Researcher: Which surface of the target does this antibody Fv cover?

Modeller: It covers a patch of helices and loops on acidic phospholipase A2 5 from Naja sagittifera, where a tryptophan lies among several aspartates and an arginine.

Researcher: Here are the starting sequences.

Target: NTYQFRNMIQCTVPSRSWWDFADYGCYCGCGSGTPVDDLDRCCQVHCNCYRQAGEISGCRPKFKTYTYECSGGTLTCKGDNNACAASSCDCDRLAAICFAGAPYNDNNYNIDLKARCN

Antibody: VH: QVQLVQSGAEVKKPGASVKVSCKASGYTNTRYNIEWVRQAPRQGLEWMGEILLSLGLSRLNQKFKDRVTMTRDTSTSTVYMELSSLRSEDTAVYYCARFQRGSYFSYWGQGTLVTVSS VL: DIVMTQTPLSLSVTPGQPASISCRSSQSLLLDNGKSRLYWYLHKPGQPPQLLIYEVSNRASGVPDRFSGSGSGTDFTLKISRVEAEDVGVYYCMQSTGDSHTFGGGTKVEIK

Predicted starting complex, target first:
């Protein structure tokens, strides 16, 4: 779920608050247009991952509670997740790892979506 | 010209609540955060929390978590900070402010004096 | 919360002389992109706070070049090369790295 995703981000990007990713670019908050940078591309992939997971009957990835572990810098989805939970967890895990490797640009926080995200 | 205009001064009794408004005007990008900062007499500046206008999402200084609510009215470009269970130490000037991370311009409301006395 | 400690608590400065204000954070403010969200404000009585310096060392629009910021990690400094009468007020450092923004305790600058 969203609270678990925030904790994953804190695990992989400990120098930043999850708040930094809440309204970033065109896709961190999911939307449309051309991603503004690599971090925004991470969010685009995450949004598409959620859309695909949502094709599972009754699956709402934002709200689905799953089991995971962050230990020694390693983020792992556990084996006792059902199909919805496993997909949701993997979407969040891959995004959190992607965030850790992407440069952050403060100019891309709170951008004008109408002007920049066609 | 970007402008933040706050509601007028208030006098309250201990145990009451106060709701301070902050109306924004004069900007082209409608995505931003509004922050609340207060200063009690003979004290320093104290951050109370912020609201992300695009999502209505807020995060609060833990000191105030149980007593502060931040809300928005997007139709009037107005945010509200409500502080409940008032105590005499809540007597302060309350400021709303907008910080733009990338451009680092800073806009402040004029301040609202809240006096809590019996 | 990240605690911000300012020194000194007050300065009384002869006009035209330099002033230096220190700010120390309880943990590193260094972000993964090499930047630090460390800000300096001047608060004059009867006015809202005014941004002087953002991201450690960058002057905000309209701020005279006699103001400069420096530092890294946990130690930061604001310098005023020649203090003028309009520089009187309380100076605050602020960080916006953690889950809460926090201000230092303030440094009152006065003219002798």
């Amino acid at each position: 779920n969203t609270y678990q995703f925030r904790n994953m981000i804190q695990c992989t990007v400990p120098s930043r608050s999850w708040w930094d990713f809440a309204d970033y670019g065109c896709y961190c908050g999911c939307g449309s247009g051309t991603p503004v940078d690599d971090l925004d591309r991470c969010c685009q992939v995450h949004c598409n991952c959620y859309r695909q997971a949502g094709e599972i009957s009754g699956c709402r990835p934002k709200f689905k509670t799953y089991t995971y572990e962050c230990s020694g810098g390693t983020l792992t989805c556990k084996g006792d997740n059902n199909a919805c939970a496993a997909s949701s967890c993997d979407c969040d895990r891959l995004a959190a790892i992607c965030f850790a490797g992407a440069p952050y640009n403060d100019n891309n926080y709170n951008i004008d979506l109408k002007a920049r995200c066609n | 010209q970007v402008q933040l205009v706050q509601s007028g001064a208030e006098v309250k009794k201990p145990g009451a609540s106060v709701k301070v408004s902050c109306k924004a005007s004069g900007y082209t990008n409608t995505r931003y955060n509004i922050e609340w900062v207060r200063q009690a007499p003979r004290q320093g500046l104290e951050w109370m929390g912020e609201i992300l206008l695009s999502l209505g999402l807020s995060r609060l200084n833990q000191k105030f978590k149980d007593r502060v609510t931040m809300t928005r009215d997007t139709s009037t470009s107005t945010v509200y900070m409500e502080l409940s269970s008032l105590r005499s130490e809540d007597t302060a000037v309350y400021y709303c402010a907008r910080f733009q991370r990338g451009s680092y311009f800073s806009y402040w409301g004029q301040g609202t004096l809240v006096t809590v006395s019996s | 919360d990240i605690v911000m400690t300012q020194t000194p608590l007050s300065l009384s400065v002869t006009p035209g002389q330099p002033a230096s204000i220190s700010c120390r954070s309880s943990q590193s403010l260094l972000l993964d992109n090499g930047k630090s969200r460390l800000y300096w404000y001047l608060h004059k009585p009867g006015q809202p706070p005014q941004l002087l310096i953002y991201e450690v060392s960058n002057r905000a629009s309209g701020v005279p070049d006699r103001f400069s910021g420096s530092g890294s990690g946990t130690d930061f400094t604001l310098k005023i090369s020649r203090v003028e009468a309009e520089d009187v007020g309380v100076y605050y450092c602020m960080q916006s790295t953690g889950d809460s923004h926090t201000f230092g305790g303030g440094t009152k600058v006065e003219i002798k």

How do they meet?

Modeller: Every structure and binding outcome here is a computer prediction, with nothing measured. H: and L: mark the heavy and light chains, each numbered sequentially, and target residues have no prefix. CDR-H2 surrounds W19 and reaches D23, while CDR-H1 lies along Y109 to L113. H:R101 in CDR-H3 pairs with D20, and CDR-L1 meets R16, D20 and D106. This design is our initial reference.

Researcher: What does H:L52→N/L:D32→N do?

Modeller: The mutant is predicted to bind more tightly and becomes the reference. H:N52 keeps the leucine's packing against W19 and D23, and its amide adds a hydrogen bond to D23. L:N32 trades a salt bridge with R16 for a hydrogen bond, and its backbone bonds to S15. Either swap could supply the gain.

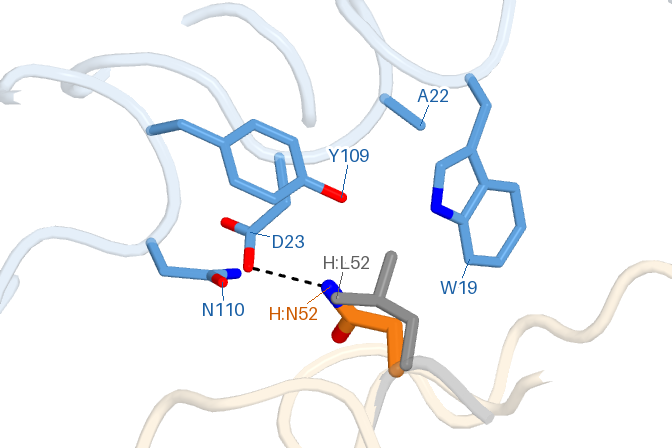
H:L52→N near W19 and D23, with the old side chain gray, the new one orange and target residues blue. Only one of the repeated predictions is pictured each time, with dashes for its possible hydrogen bonds; the discussion ignores those that don't recur across predictions.

Researcher: And H:E50→Y/H:N52→I/L:R37→Y?

Modeller: It is predicted to bind far more weakly, and no reliable pose emerges. The original side chains hydrogen-bond to W19 and D23 and form salt bridges with D20 and D106. Removing so many polar partners together is a plausible cause.

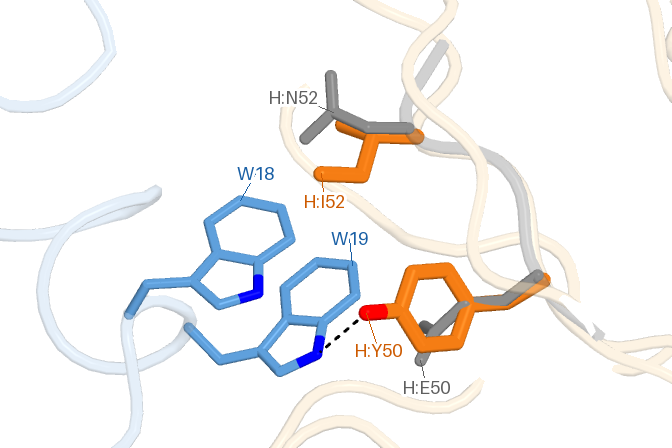
H:N52→I and H:E50→Y, with W18 and W19.

Researcher: How about H:L55→K/L:S36→T?

Modeller: This one is predicted to bind slightly more tightly, so both swaps enter the reference. H:K55 gives up the leucine's contact with A22, stays against D23 and reaches the G29 backbone with a hydrogen bond. L:T36, like the serine, has no lasting contact, though neighbouring L:K35 gains a salt bridge to D106. Some packing is lost elsewhere, including H:L57 against W18.

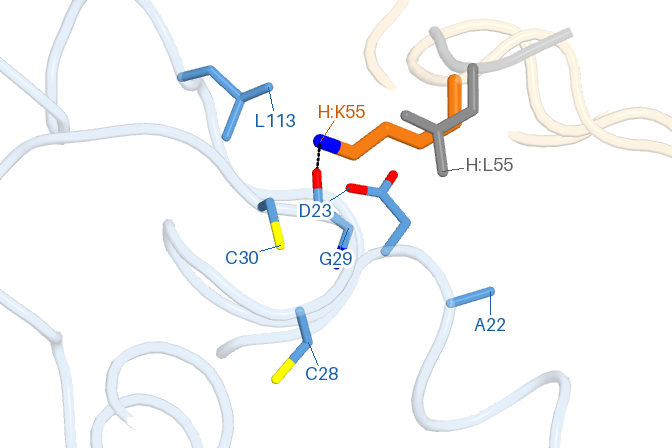
H:L55→K beside A22, D23 and G29.

Researcher: What comes of H:L57→I/L:N32→S?

Modeller: The pair is predicted to bind far more weakly. H:I57 still rests against W19, but L:S32 loses the bonds to S15 and R16, and the L:K35 bridge to D106 disappears. Serine may be too short to hold this loop in place, although the branched isoleucine could also contribute.

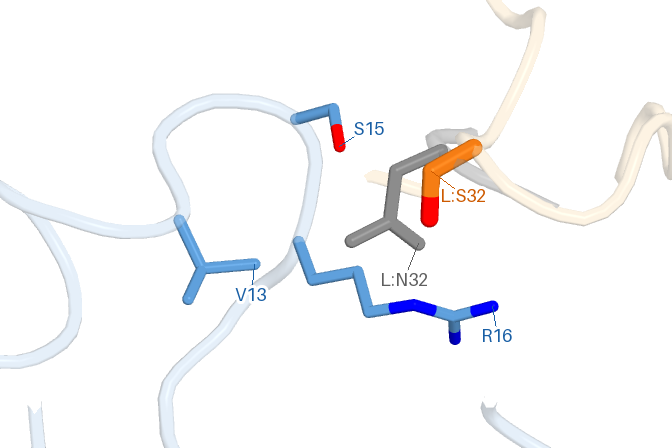
L:N32→S with V13, S15 and R16.

Researcher: What about H:R31→Y/H:R59→Y/L:R37→D?

Modeller: That mutant is predicted to bind much more weakly, and its placement is uncertain. In the reference, H:R31 lies against I111 and D112, H:R59 meets S17 and W19, and L:R37 pairs with D20 and D106. An aspartate facing those two carboxylates would probably be repelled.

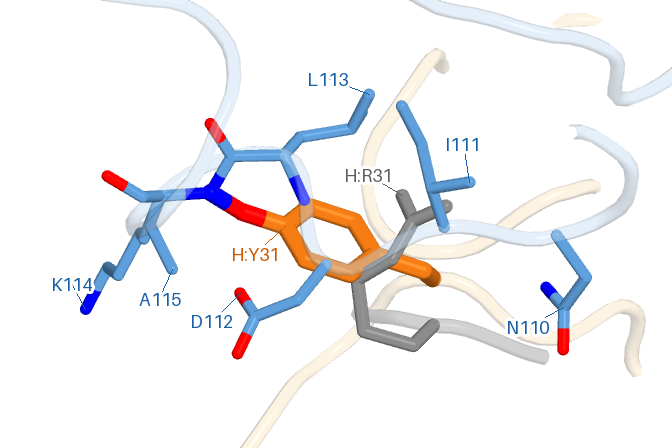
H:R31→Y with the target stretch from N110 to A115.

Researcher: How does H:E50→W/H:R101→K/L:N32→S fare?

Modeller: It too is predicted to bind far more weakly, without a trustworthy pose. The swaps disturb partners of W19, D20 and R16 at once. Tryptophan may crowd W19, and lysine keeps the charge but lacks arginine's forked geometry for pairing with D20.

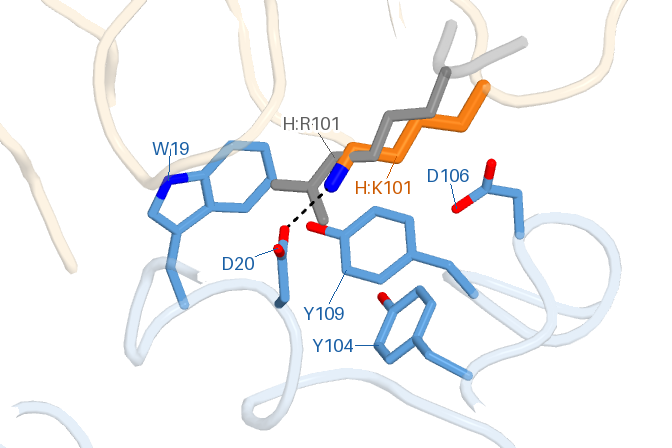
H:R101→K with D20, D106 and Y109.

Researcher: And the adjacent swaps L:L30→Y/L:L31→S?

Modeller: With those, the antibody is predicted to bind more weakly. L:Y30 only grazes S15, as the leucine does. L:S31 loses the packing against R16, and the L:N32 backbone lets go of S15. Leucine probably gives the long arginine side chain a support that serine cannot.

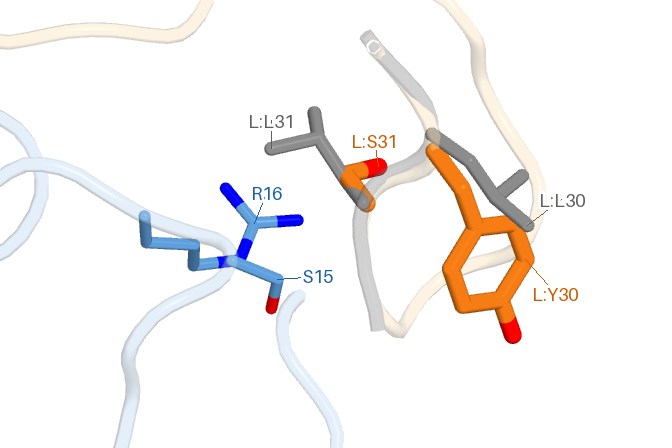
L:L30→Y and L:L31→S beside S15 and R16.

Researcher: What happens with H:R31→W/H:E50→M?

Modeller: This mutant is predicted to bind far more weakly. It has no dependable pose, so the cause is an inference. Methionine cannot match the glutamate's hydrogen bond to W19, while tryptophan changes the shape presented to I111 and D112.

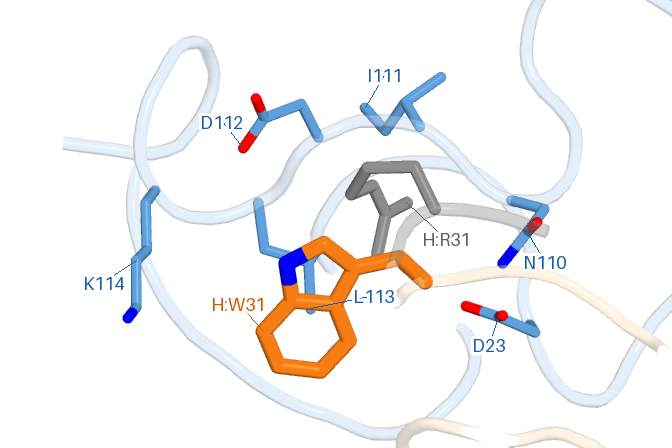
H:R31→W with D23 and N110 to K114.

Researcher: What does H:K55→L/L:L31→P give?

Modeller: A mutant predicted to bind more weakly. H:L55 regains A22 but cannot hydrogen-bond to G29. L:P31 hardly reaches R16, and the bond from the L:N32 backbone to S15 goes, perhaps because proline constrains the loop. A new salt bridge between H:R31 and D23 is apparently not enough to compensate.

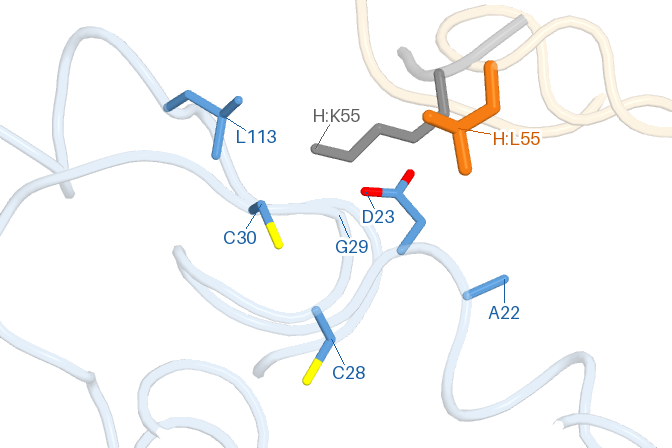
H:K55→L near A22, D23 and G29.

Researcher: Suppose the swaps are H:R31→W/L:L30→S?

Modeller: Then it is predicted to bind about as tightly as the reference, which stays. H:W31 loses I111 but lies against D112 and hydrogen-bonds to it, while L:S30 remains at the fringe near S15. Since tryptophan is tolerated here, H:E50→M becomes the likelier cause of the earlier large drop.

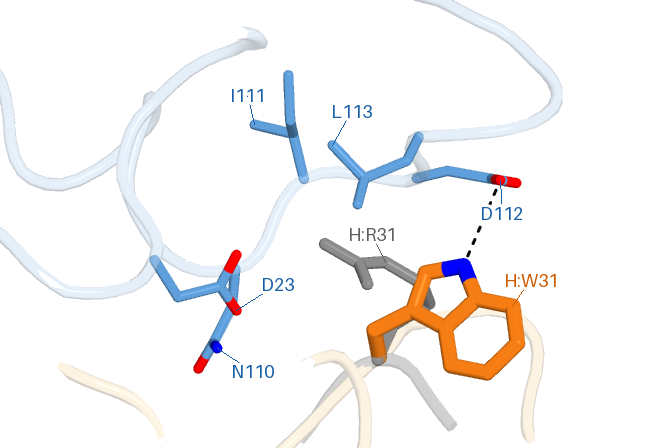
H:R31→W beside N110, I111 and D112.

Researcher: How about H:L53→P/H:Y104→E/L:L30→V?

Modeller: It is predicted to bind more tightly and takes over as the reference. The contacts explain little: neither heavy-chain position steadily touches the target before or after, and L:V30 just brushes S15. The one addition is a bond from the H:R31 backbone to N110. An effect on loop shape is possible, but no single swap can be credited.

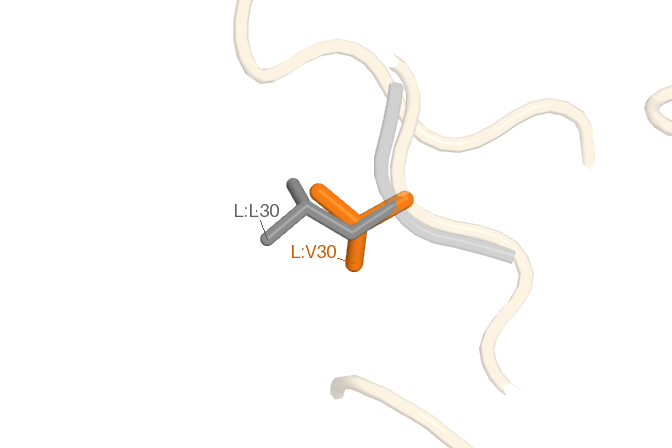
L:L30→V, with no target residue near enough to be drawn.

Researcher: And H:K55→L/L:N32→S/L:K35→S?

Modeller: That combination is predicted to bind more weakly. Each swap removes a polar link: H:K55 to G29, L:N32 to S15 and R16, and L:K35 to D106. Leucine has no side-chain donor, and the serines seem too short to replace what is lost.

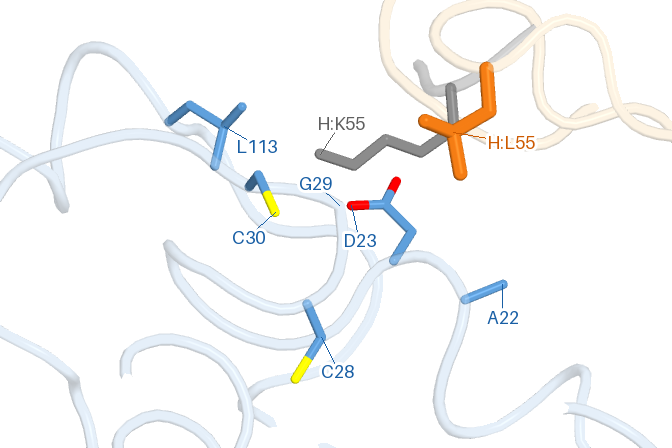
H:K55→L with A22, D23 and C28 to C30.

Researcher: What is the effect of H:N29→K/L:D99→T?

Modeller: The mutant is predicted to bind slightly more weakly. H:N29 only skims D112, and the lysine finds no stable partner. In CDR-L3, L:T99 replaces a hydrogen bond to S17 with packing against Q10 and S17, which may soften the loss. H:R31 also exchanges its N110 bonds for links to D23 and the I111 backbone.

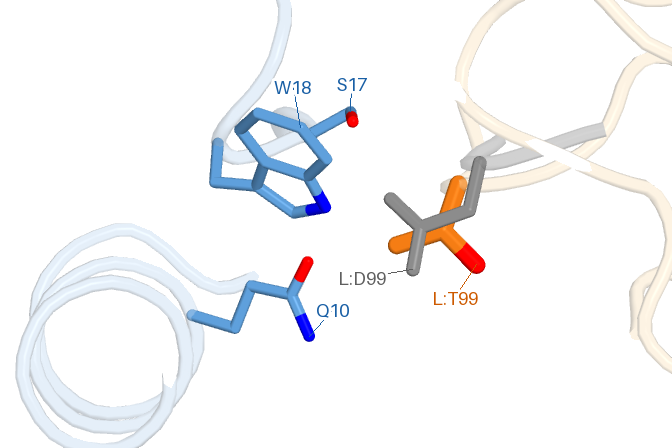
L:D99→T near Q10, S17 and W18.

Researcher: What about H:S54→G/L:N32→L?

Modeller: It is predicted to bind far more weakly and cannot be placed with confidence. Leucine lacks the amide that bonds to R16. H:S54 makes only glancing contacts, but glycine there could loosen CDR-H2, so both swaps remain suspects.

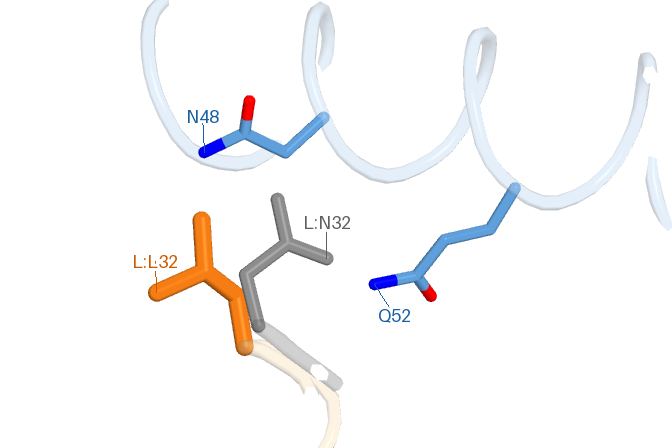
L:N32→L with target residues N48 and Q52.

Researcher: How does H:N33→I/L:V30→Y compare?

Modeller: Against the reference, it is predicted to bind more weakly. H:I33 sits against Y109 and N110 but forfeits the hydrogen bond to Y109. L:Y30 stays peripheral, and L:K35 loses its D106 bridge. Even with H:F99 now touching Y109, added packing seems a poor exchange for those polar links.

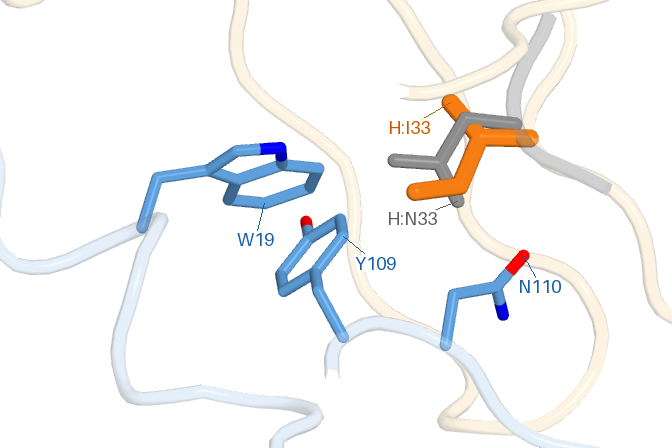
H:N33→I beside W19, Y109 and N110.

Researcher: And L:L31→P/L:N33→S?

Modeller: This pair is also predicted to bind more weakly. L:S33 preserves the asparagine's bonds to R16 and the target's Y104 backbone. L:P31, however, leaves R16, and L:N32 rearranges and loses its hydrogen bond to that arginine. This points toward proline without isolating it.

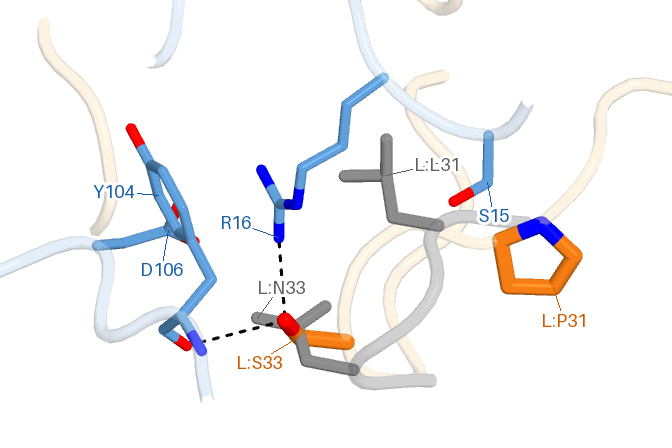
L:L31→P and L:N33→S with S15, R16, Y104 and D106.

Researcher: What follows from H:N52→Y/L:V30→W?

Modeller: The antibody is predicted to bind much more weakly, with no credible pose. H:N52 fits against both W19 and D23, where a tyrosine ring may be too large. Light-chain position 30 makes little contact, so it seems the lesser suspect, though neither mutant with tyrosine there does well.

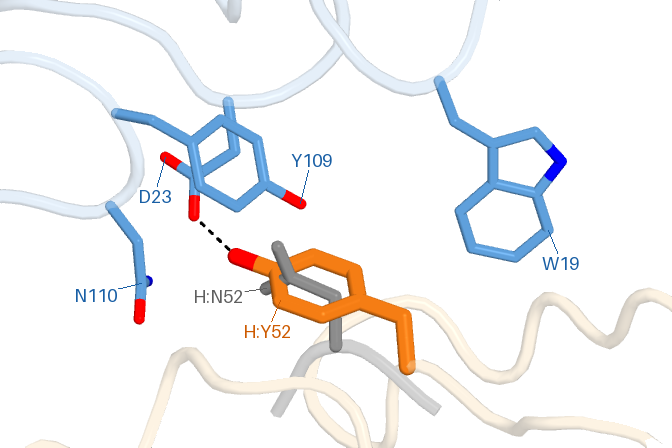
H:N52→Y with W19, D23, Y109 and N110.

Researcher: What of H:K55→Y/H:R59→V/L:V30→N?

Modeller: It is predicted to bind far more weakly, and its new contacts are too uncertain to read. The swaps remove the lysine that bonds to G29 and the arginine that lies against W19. Losing two positive charges beside an acidic target may add to the cost.

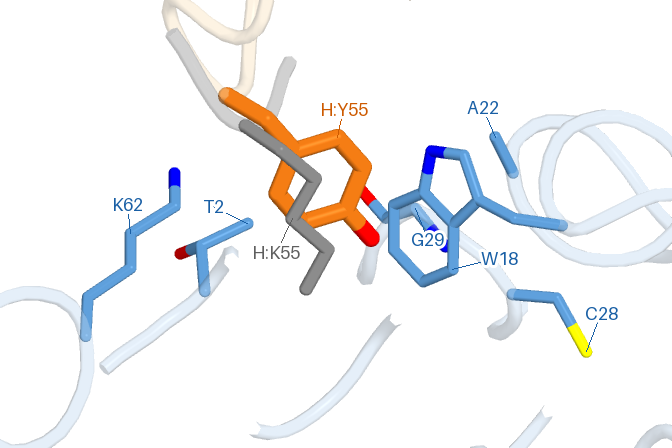
H:K55→Y with W18, A22, C28 and G29.

Researcher: And H:N52→A/L:K35→N?

Modeller: This mutant is predicted to bind more weakly. H:A52 keeps W19 but loses D23, and L:N35 reduces the D106 salt bridge to a hydrogen bond. H:R31 also loses its bonds to N110. H:K55 now pairs with D23 and H:N33 bonds to N110, but these seemingly fall short.

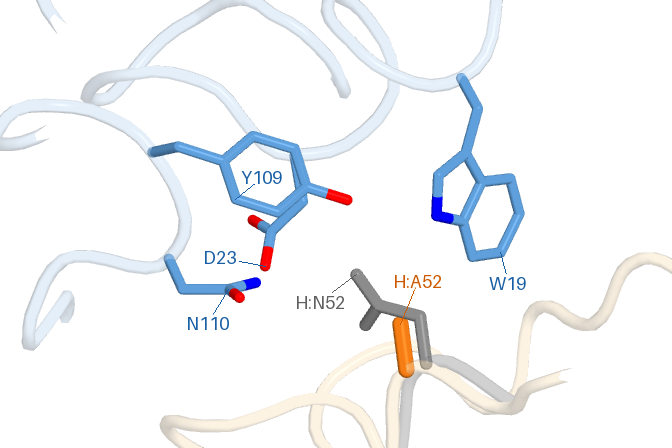
H:N52→A beside W19 and D23.

Researcher: Which design comes out best overall?

Modeller: The reference carrying H:L52→N/H:L53→P/H:L55→K/H:Y104→E/L:L30→V/L:D32→N/L:S36→T. It is predicted to bind far more tightly than the start, and its interface is modelled with confidence.

Its sequence: VH: QVQLVQSGAEVKKPGASVKVSCKASGYTNTRYNIEWVRQAPRQGLEWMGEINPSKGLSRLNQKFKDRVTMTRDTSTSTVYMELSSLRSEDTAVYYCARFQRGSEFSYWGQGTLVTVSS VL: DIVMTQTPLSLSVTPGQPASISCRSSQSLVLNNGKTRLYWYLHKPGQPPQLLIYEVSNRASGVPDRFSGSGSGTDFTLKISRVEAEDVGVYYCMQSTGDSHTFGGGTKVEIK

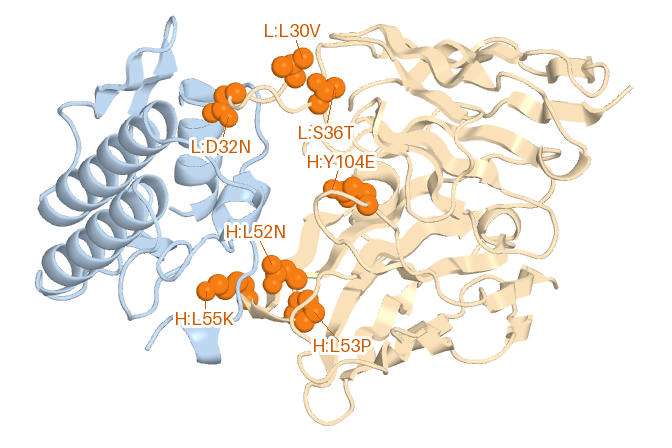
The whole final complex, target pale blue and binder pale orange, with side chains that differ from the start as orange spheres.

Researcher: So what does this target want from a binder?

Modeller: The predictions favor a snug surround for W19, with donors and positive charges facing the aspartates. Around W19, that means H:E50 as a hydrogen-bond acceptor and H:L57 and H:R59 for packing. The small amide of H:N52 serves both W19 and D23, and the long H:K55 reaches the G29 backbone. H:R101, L:R37 and L:K35 supply the charges for D20 and D106.

At S15 and R16, they favor leucine at L:31 beside asparagine at L:32. Small polar side chains at L:33, H:33 and L:99 bond to Y104, Y109 and S17 respectively. H:31 and L:30 appear to allow some variety.

Because the swaps come in groups, each preference is an inference. With that caution, the predictions argue against bulky or nonpolar replacements at H:50 and H:52, serine or proline at L:31, serine or leucine at L:32, and removing the basic side chains that face the acidic patch.